The target is an SCP domain-containing protein from octopus.

Target sequence: MIETSSLNLKHQSPKIFQSVAQTLAMFSKDCLETHNKYRHQHNSPPLHLSEQLSKMAQKWAESVAKESYISYSSQLYRGQQIGQNIVFRWTKQGAAFSGSEVADLWYSQVKNFDFSHYKHRMDTGHFTQLVWKNSQYIGIGKAGNSVGAVAVVVFYFPAGNIQEELQDNVFKTF

Starting minibinder sequence: MKFFIKAITADGKIILFEHEDKTAKELTEEVEKKLFRKLINYLKERGISITSTLAGENELILITPDDTYLVYYLKEEEL

The two are predicted to dock like this:
């Protein structure tokens, strides 16, 4: 007797029944909380999630994933530049990111930062934007594509990574 | 005009792709997308995953399991 249609199929875990909206909300919460953990360690106020910045970040993440092309958005928010952290991951098997993993990746650039000689550098810019004191709002977007890429886009307002403001916005841990 | 994407490995190996555009006179987002796709296809054909990226204003760093690529977009005259 054949059992293949009903008994050989594994039931999906309860997690598979979560809506896409719930999954993105959990990603955003995790990413925001991990940002604020690192910001606290560096004596910066917590960021607050902005729905409008998140909509902008989501649209940009969809564009990056669709095009498989990383660039900073030229979008303005309230007529001003926004801060941006963008990561693109591709694997043959299908890439994934958790919100804490992404924030940890960007924070990991702290190892390259010289707190005795403040200078904006590409290999520290993700860290310095993440902990930038004067940034108050964050928007978070995540998108994948059918060929194994995932893009995560985070927008910050006001923008960080202004060379002459580094010393006033990026603090050493205790 | 000819435009280029130049990727430099940690040990100094250079990987270079070109795109000729009949109308563009400066690097544009459209030209950069075409160039980046060539680099991505190169990595994909070799089974090389991109584990993370660092995006700068004029440059990009791609981190892979076994290497790091410093990536620039250039006009022919800058090559």
């Amino acid at each position: 007797m054949i059992e293949t249609s009903s008994l050989n199929l594994k039931h999906q875990s309860p997690k598979i029944f979560q809506s896409v909206a719930q999954t993105l909300a959990m990603f955003s919460k995790d990413c925001l909380e991990t940002h604020n953990k690192y910001r606290h360690q560096h004596n910066s106020p917590p960021l607050h999630l902005s729905e409008q910045l998140s909509k902008m970040a989501q649209k940009w993440a969809e564009s990056v994933a669709k095009e498989s092309y990383i660039s900073y958005s030229s979008q303005l928010y309230r007529g001003q530049q926004i801060g941006q952290n963008i990561v693109f991951r591709w694997t043959k098997q299908g890439a994934a990111f958790s919100g804490s993993e992404v924030a940890d990746l960007w924070y990991s650039q702290v190892k390259n930062f010289d707190f005795s000689h403040y200078k904006h550098r590409m290999d520290t810019g993700h860290f310095t934007q993440l902990v930038w004191k004067n940034s108050q709002y964050i928007g978070i977007g995540k998108a994948g594509n059918s060929v194994g890429a995932v893009a995560v886009v985070v927008f910050y307002f006001p923008a960080g990574n202004i060379q002459e403001e580094l010393q006033d916005n990026v603090f050493k841990t205790f | 005009m000819k435009f280029f994407i130049k990727a430099i490995t940690a040990d100094g190996k250079i990987i270079l792709f070109e795109h000729e555009d009949k109308t563009a006179k400066e690097l544009t987002e459209e030209v950069e997308k075409k160039l980046f796709r060539k680099l991505i296809n190169y990595l994909k054909e070799r089974g090389i995953s991109i584990t993370s990226t660092l995006a700068g204003e004029n440059e990009l760093i791609l981190i892979t399991p076994d290497d790091t690529y410093l990536v620039y977009y250039l006009k022919e005259e800058e090559l």

All structures and binding effects described here are computational predictions, not experimental measurements.

The first variant carries the binder mutations K33->N and T53->Y. K33, in the binder's first helix, lies against target E67 and Y69, while T53, in its third strand, touches target I70 and F88 and hydrogen-bonds to the F88 backbone. The pair is predicted to destabilize the complex, so the starting sequence remains the working design. No reliable binding geometry emerges. The bulky tyrosine may crowd the strand, but its effect cannot be separated from the loss of the lysine.

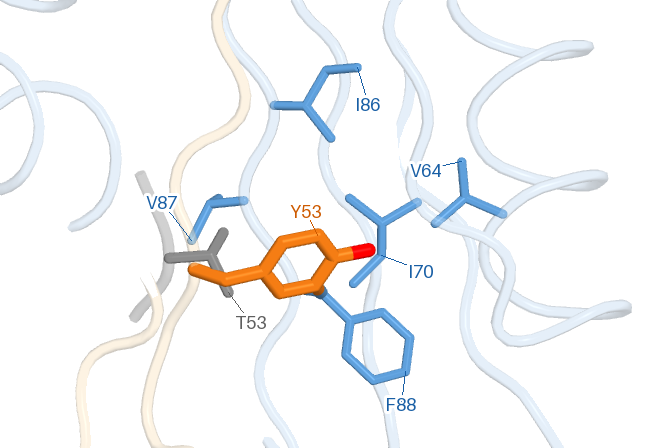
T53->Y near target I70, I86 and F88, with the old side chain gray, the new one orange and target residues blue. Each close-up shows one of several predicted models, with close polar atoms joined by dashes; only those that persist from model to model count as bonds in the text.

The next variant combines K33->V with L54->R, replacing a third-strand leucine that rests on target H126. Predicted affinity decreases, and neither mutation is kept. The binder cannot be placed with confidence, so any cause, such as a charge entering a partly nonpolar site, is conjecture.

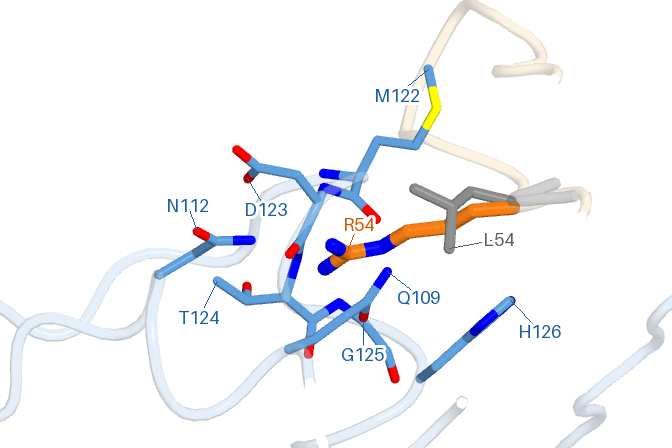
L54->R, laid onto the working design's pose, near target Q109, M122 and H126.

I50->L and A55->F both alter the third strand. I50 touches target F88 and pairs with the W90 backbone, while A55 contacts target Y72 through packing and a backbone hydrogen bond. Predicted affinity is essentially unchanged, and the variant is not adopted. L50 keeps the pairing, and F55 spreads across target I70, S71, Y72 and I86. Binder F36 and L60 lose contact with target I70, however, which may offset the gain.

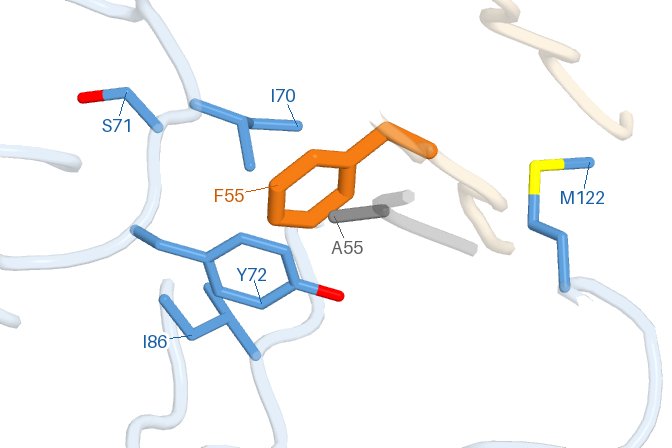
A55->F among target I70, S71, Y72 and I86.

K33->Y puts an aromatic ring beside target E67 and Y69, and S49->V replaces a loop serine that touches target T91. The modelled interaction gets weaker, and the working design stands. Both mutations make these sites less polar, but there is no dependable pose to show whether that is responsible.

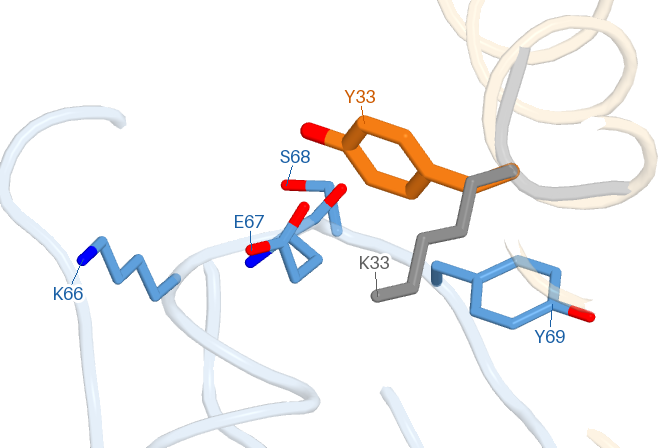
K33->Y, superimposed on the working design's pose, beside target E67, S68 and Y69.

K33->H is paired with T51->R, at a strand position whose backbone hydrogen-bonds to target R89. The combination is predicted to be harmful and is dropped. The binder's placement is again uncertain. Repulsion between the new arginine and target R89 is plausible, though neither mutation is tested alone.

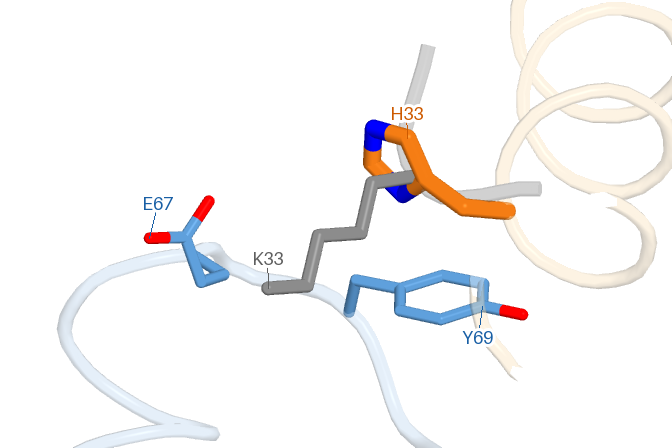
K33->H beside target E67 and Y69.

L54->R returns alongside Y73->F, changing the leucine on target H126 and a fifth-strand tyrosine that only grazes target Y69. Predicted affinity decreases, leaving the starting sequence in place. No trustworthy contacts are available, but the two variants containing R54 fare alike, which casts suspicion on the arginine.

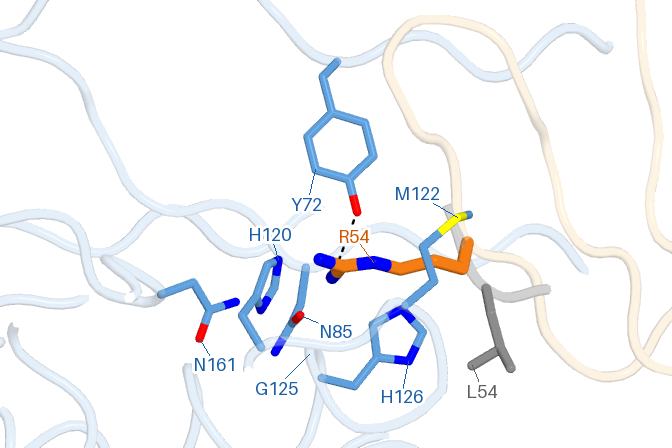
L54->R near target Y72, M122 and H126.

E32->K reverses the charge of a helix residue that packs against and hydrogen-bonds to target Y69, while S49->D adds a carboxylate beside target T91. Predicted affinity increases sharply, and this variant becomes the working design. K32 still lies on target Y69, and D49 keeps the T91 contact while hydrogen-bonding to the backbone of target K92. Binder E29 and R37 gain hydrogen bonds to target Y69 and the E67 backbone, respectively, although S52 and T53 give up some contacts. Aspartate is a good acceptor for backbone amides and may secure the loop, but the benefit belongs to the pair.

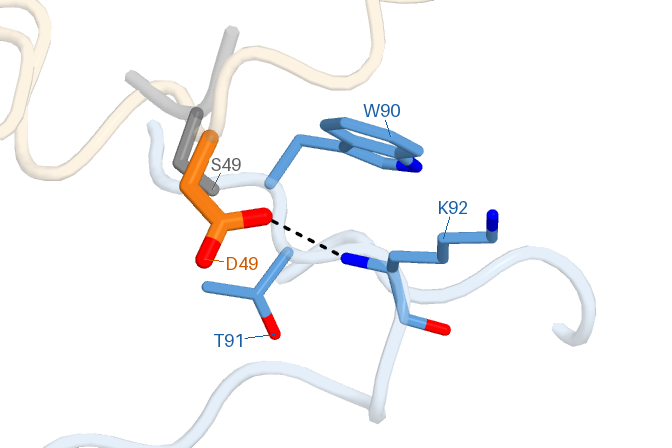
S49->D next to target W90, T91 and K92.

On this background, L54->K replaces a leucine now touching target V87, L105 and H126, and G56->A enlarges a residue that skims target Y72. The modelled interaction gets much weaker, and both are discarded. K54 contacts target M122 and H126 but leaves V87 and L105, and binder T53 loses its backbone pairing and packing with target F88. Together with the arginine variants, this suggests that a positive charge at position 54 suits the nonpolar patch poorly.

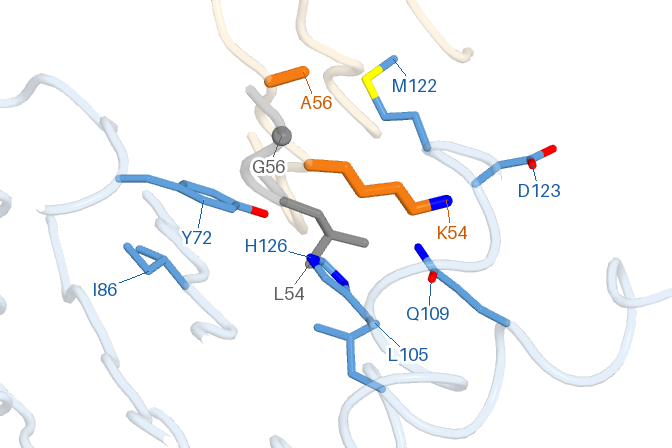
L54->K and G56->A with target Y72, L105, M122 and H126.

E29->I and K33->W make the helix more hydrophobic. E29 hydrogen-bonds to target Y69 and S71, and K33 now forms a salt bridge with target E67 while lying on Y69. The variant is predicted to destabilize the complex greatly and is set aside. W33 stays on target Y69, but I29 hardly reaches it. Binder K32 also leaves that ring, and R37 loses its own salt bridge to target E67. Nonpolar bulk seems a poor substitute for this polar network.

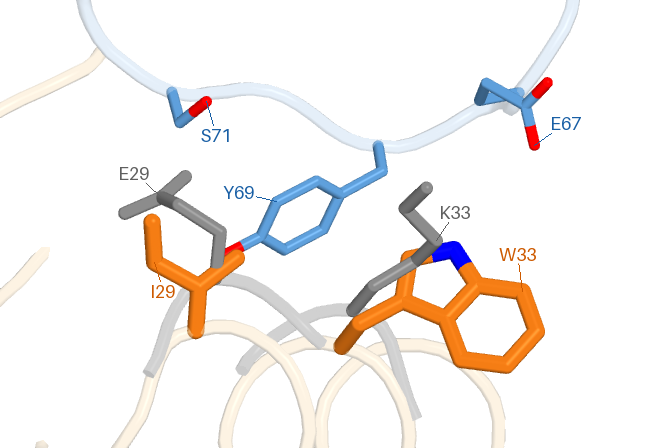
K33->W and E29->I facing target E67, Y69 and S71.

R37->H changes a helix arginine that forms a salt bridge with target E67 and hydrogen-bonds to its backbone. It comes with L70->F, at a fifth-strand binder position in marginal contact with target M122. The pair is predicted to stabilize the complex and joins the working design. H37 gives up the salt bridge but hydrogen-bonds to the backbones of target E67 and S68, and F70 reaches target D123. A closer fit to the loop, the added aromatic surface, or both may account for the gain.

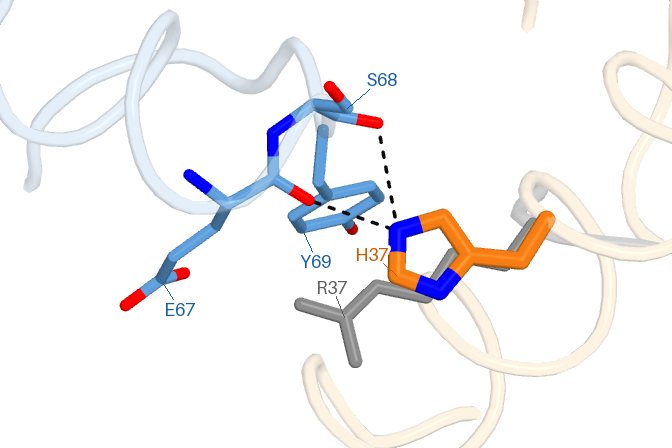
R37->H beside target E67, S68 and Y69.

L43->F alters a helix residue with no persistent target contact, and S52->A removes the hydroxyl from a strand residue loosely surrounded by target V87, F88, R89, F97 and L105. The modelled interaction gets stronger, and both mutations are carried forward. F43 makes no lasting contact either, but A52 takes over from T53 in pairing with the target F88 backbone. Binder T53 now hydrogen-bonds to the backbone of target I86, and binder I40 meets target F88. The strand appears to shift register, perhaps because alanine suits these largely nonpolar surroundings, although F43 could contribute through the binder's fold.

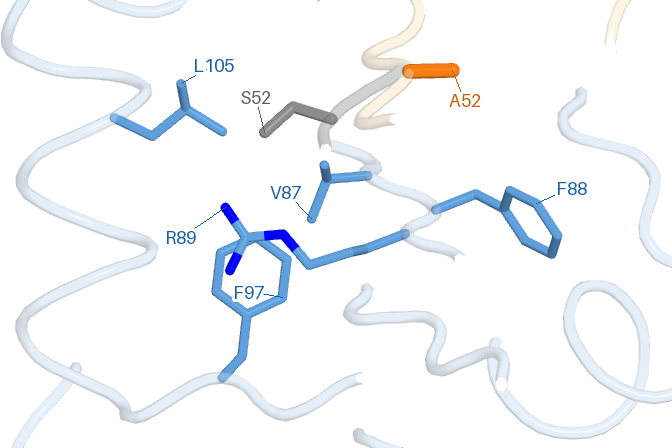
S52->A among target V87, F88, R89, F97 and L105.

The following variant carries L54->W and E57->I. L54 now sits against target I70, S71, Y72 and I86, with backbone hydrogen bonds to I86 and H126, while binder loop residue E57 brushes target Y72. The pair is predicted to be harmless but brings no advantage and is not kept. W54 retains most of the leucine's contacts, I57 makes no steady ones, and neighbouring T53 loses hydrogen bonds to target I86, W106 and H126. The site seems to accept a larger nonpolar group at some cost next door.

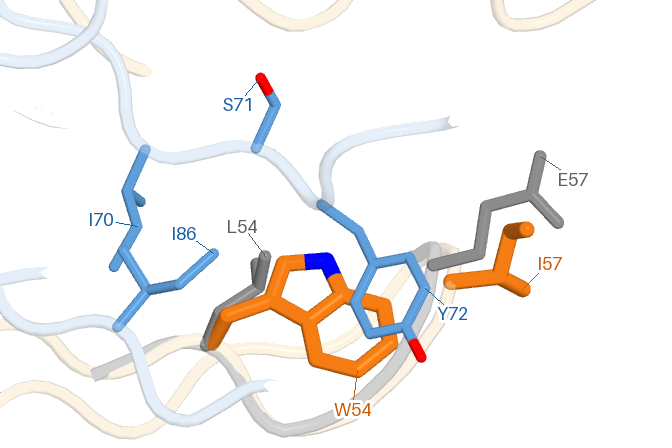
L54->W and E57->I with target I70, S71, Y72 and I86.

K33->H is next combined with E57->V, changing the lysine that bridges to target E67 and the glutamate at the edge of target Y72. Predicted affinity holds about level, and the working design is retained. H33 hydrogen-bonds to target E67 and stays on Y69, while V57 remains peripheral. Binder E29 and I40 lose their packing on target Y69 and F88, respectively. Histidine apparently covers both roles of the lysine here, so its earlier result may reflect T51->R or the different background.

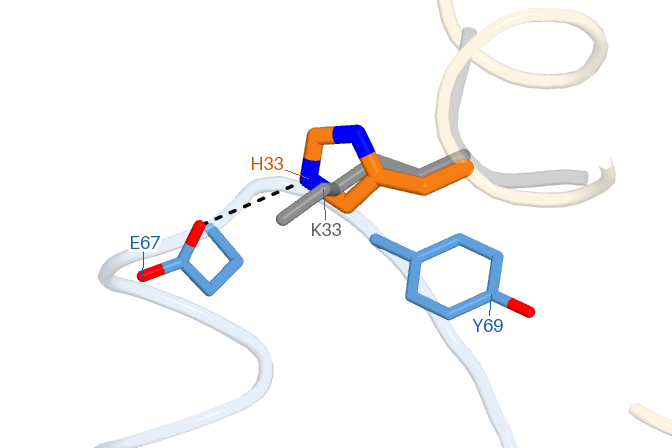
K33->H with target E67 and Y69.

Another variant joins K33->H to I50->F, where the isoleucine lies on target W90 and pairs with its backbone. The modelled interaction is about as strong as before, so nothing is carried forward. H33 behaves as in the preceding variant, and F50 keeps the W90 contacts while also reaching target F88. Binder I40 again loses that ring, so the added packing may simply replace what is lost.

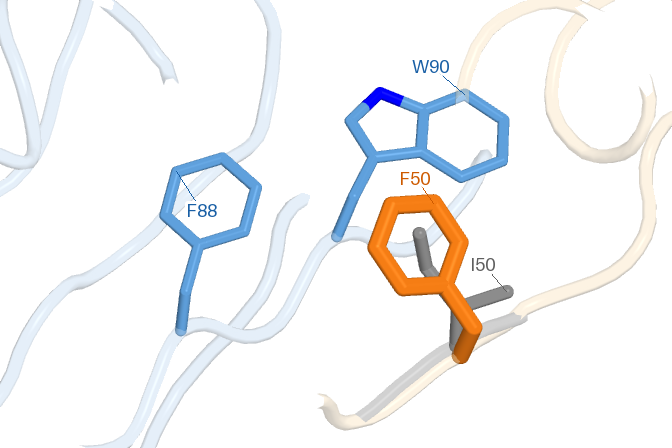
I50->F against target F88 and W90.

T53->I replaces a threonine that touches target V87 and hydrogen-bonds to W106, H126 and the I86 backbone. Its partner, E59->N, changes a fourth-strand residue resting on target M122. The variant is predicted to be neutral and is not adopted. N59 keeps its contact, while I53 pairs with the target F88 backbone in place of A52, and binder L54 returns to target V87 and L105. The strand seems to slip back to its earlier register, exchanging one set of contacts for a comparable one.

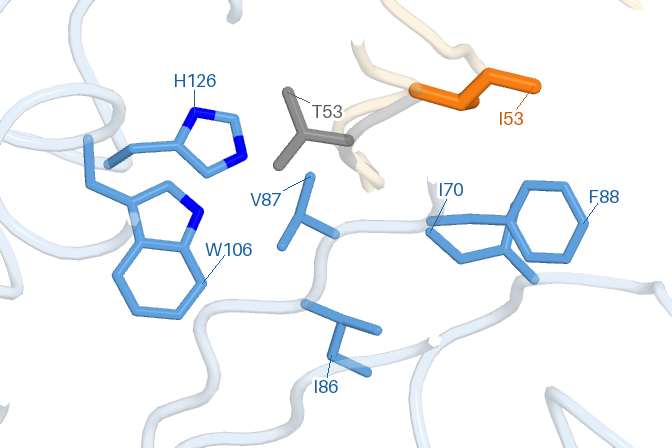
T53->I among target I86, V87, F88, W106 and H126.

T53->I is also tested with A55->D, at a position that now touches target M122. Predicted affinity shows little change, and the working design stays. This time I53 lies against target V87, L105 and H126, while D55 touches target M122 and H126 and hydrogen-bonds to the D123 backbone. These gains may be balanced by the loss of the threonine's hydrogen bonds and of the pairing between binder L54 and target I86.

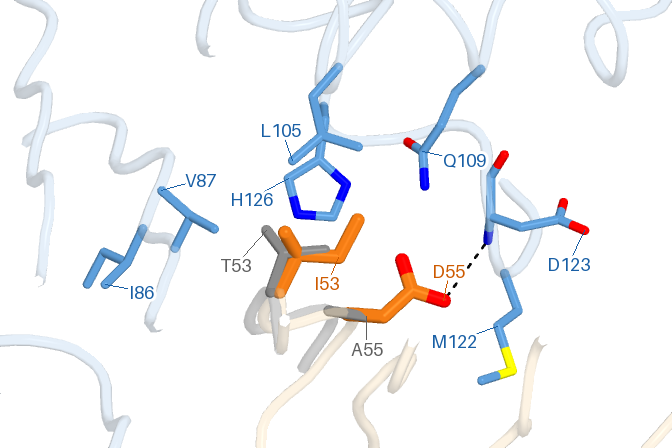
T53->I and A55->D near target V87, L105, M122, D123 and H126.

The best design overall carries E32->K, R37->H, L43->F, S49->D, S52->A and L70->F, and its predicted affinity is far higher than that of the starting sequence.

Final sequence: MKFFIKAITADGKIILFEHEDKTAKELTEEVKKKLFHKLINYFKERGIDITATLAGENELILITPDDTYFVYYLKEEEL

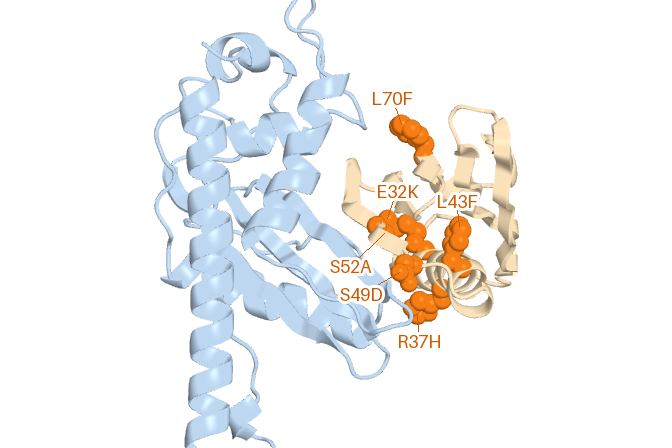
The final complex, with the target pale blue, the binder pale orange and side chains that differ from the start as orange spheres.

The predictions favor a binder strand that pairs with target I86, F88 and W90 through the backbones of positions 54, 52 and 50. Positions 50 and 54 suit hydrophobic side chains, with no evident benefit from enlarging them. Alanine is favored at 52, position 53 accepts threonine or isoleucine, and aspartate at 49 reaches the target K92 backbone. Nearby, binder I61 and F70 cover target M122 and D123.

Along the helix, the favored arrangement sets binder F36 and I40 against target I70 and F88, respectively, and meets target E67, S68 and Y69 with polar side chains: glutamate at 29, lysine at 32, lysine or histidine at 33, and histidine at 37. The predictions argue against a positive charge at 54 and against making 29 and 33 hydrophobic together, and more tentatively against arginine at 51 or tyrosine at 53. Because every mutation is tested with a partner, each single-position preference remains an inference.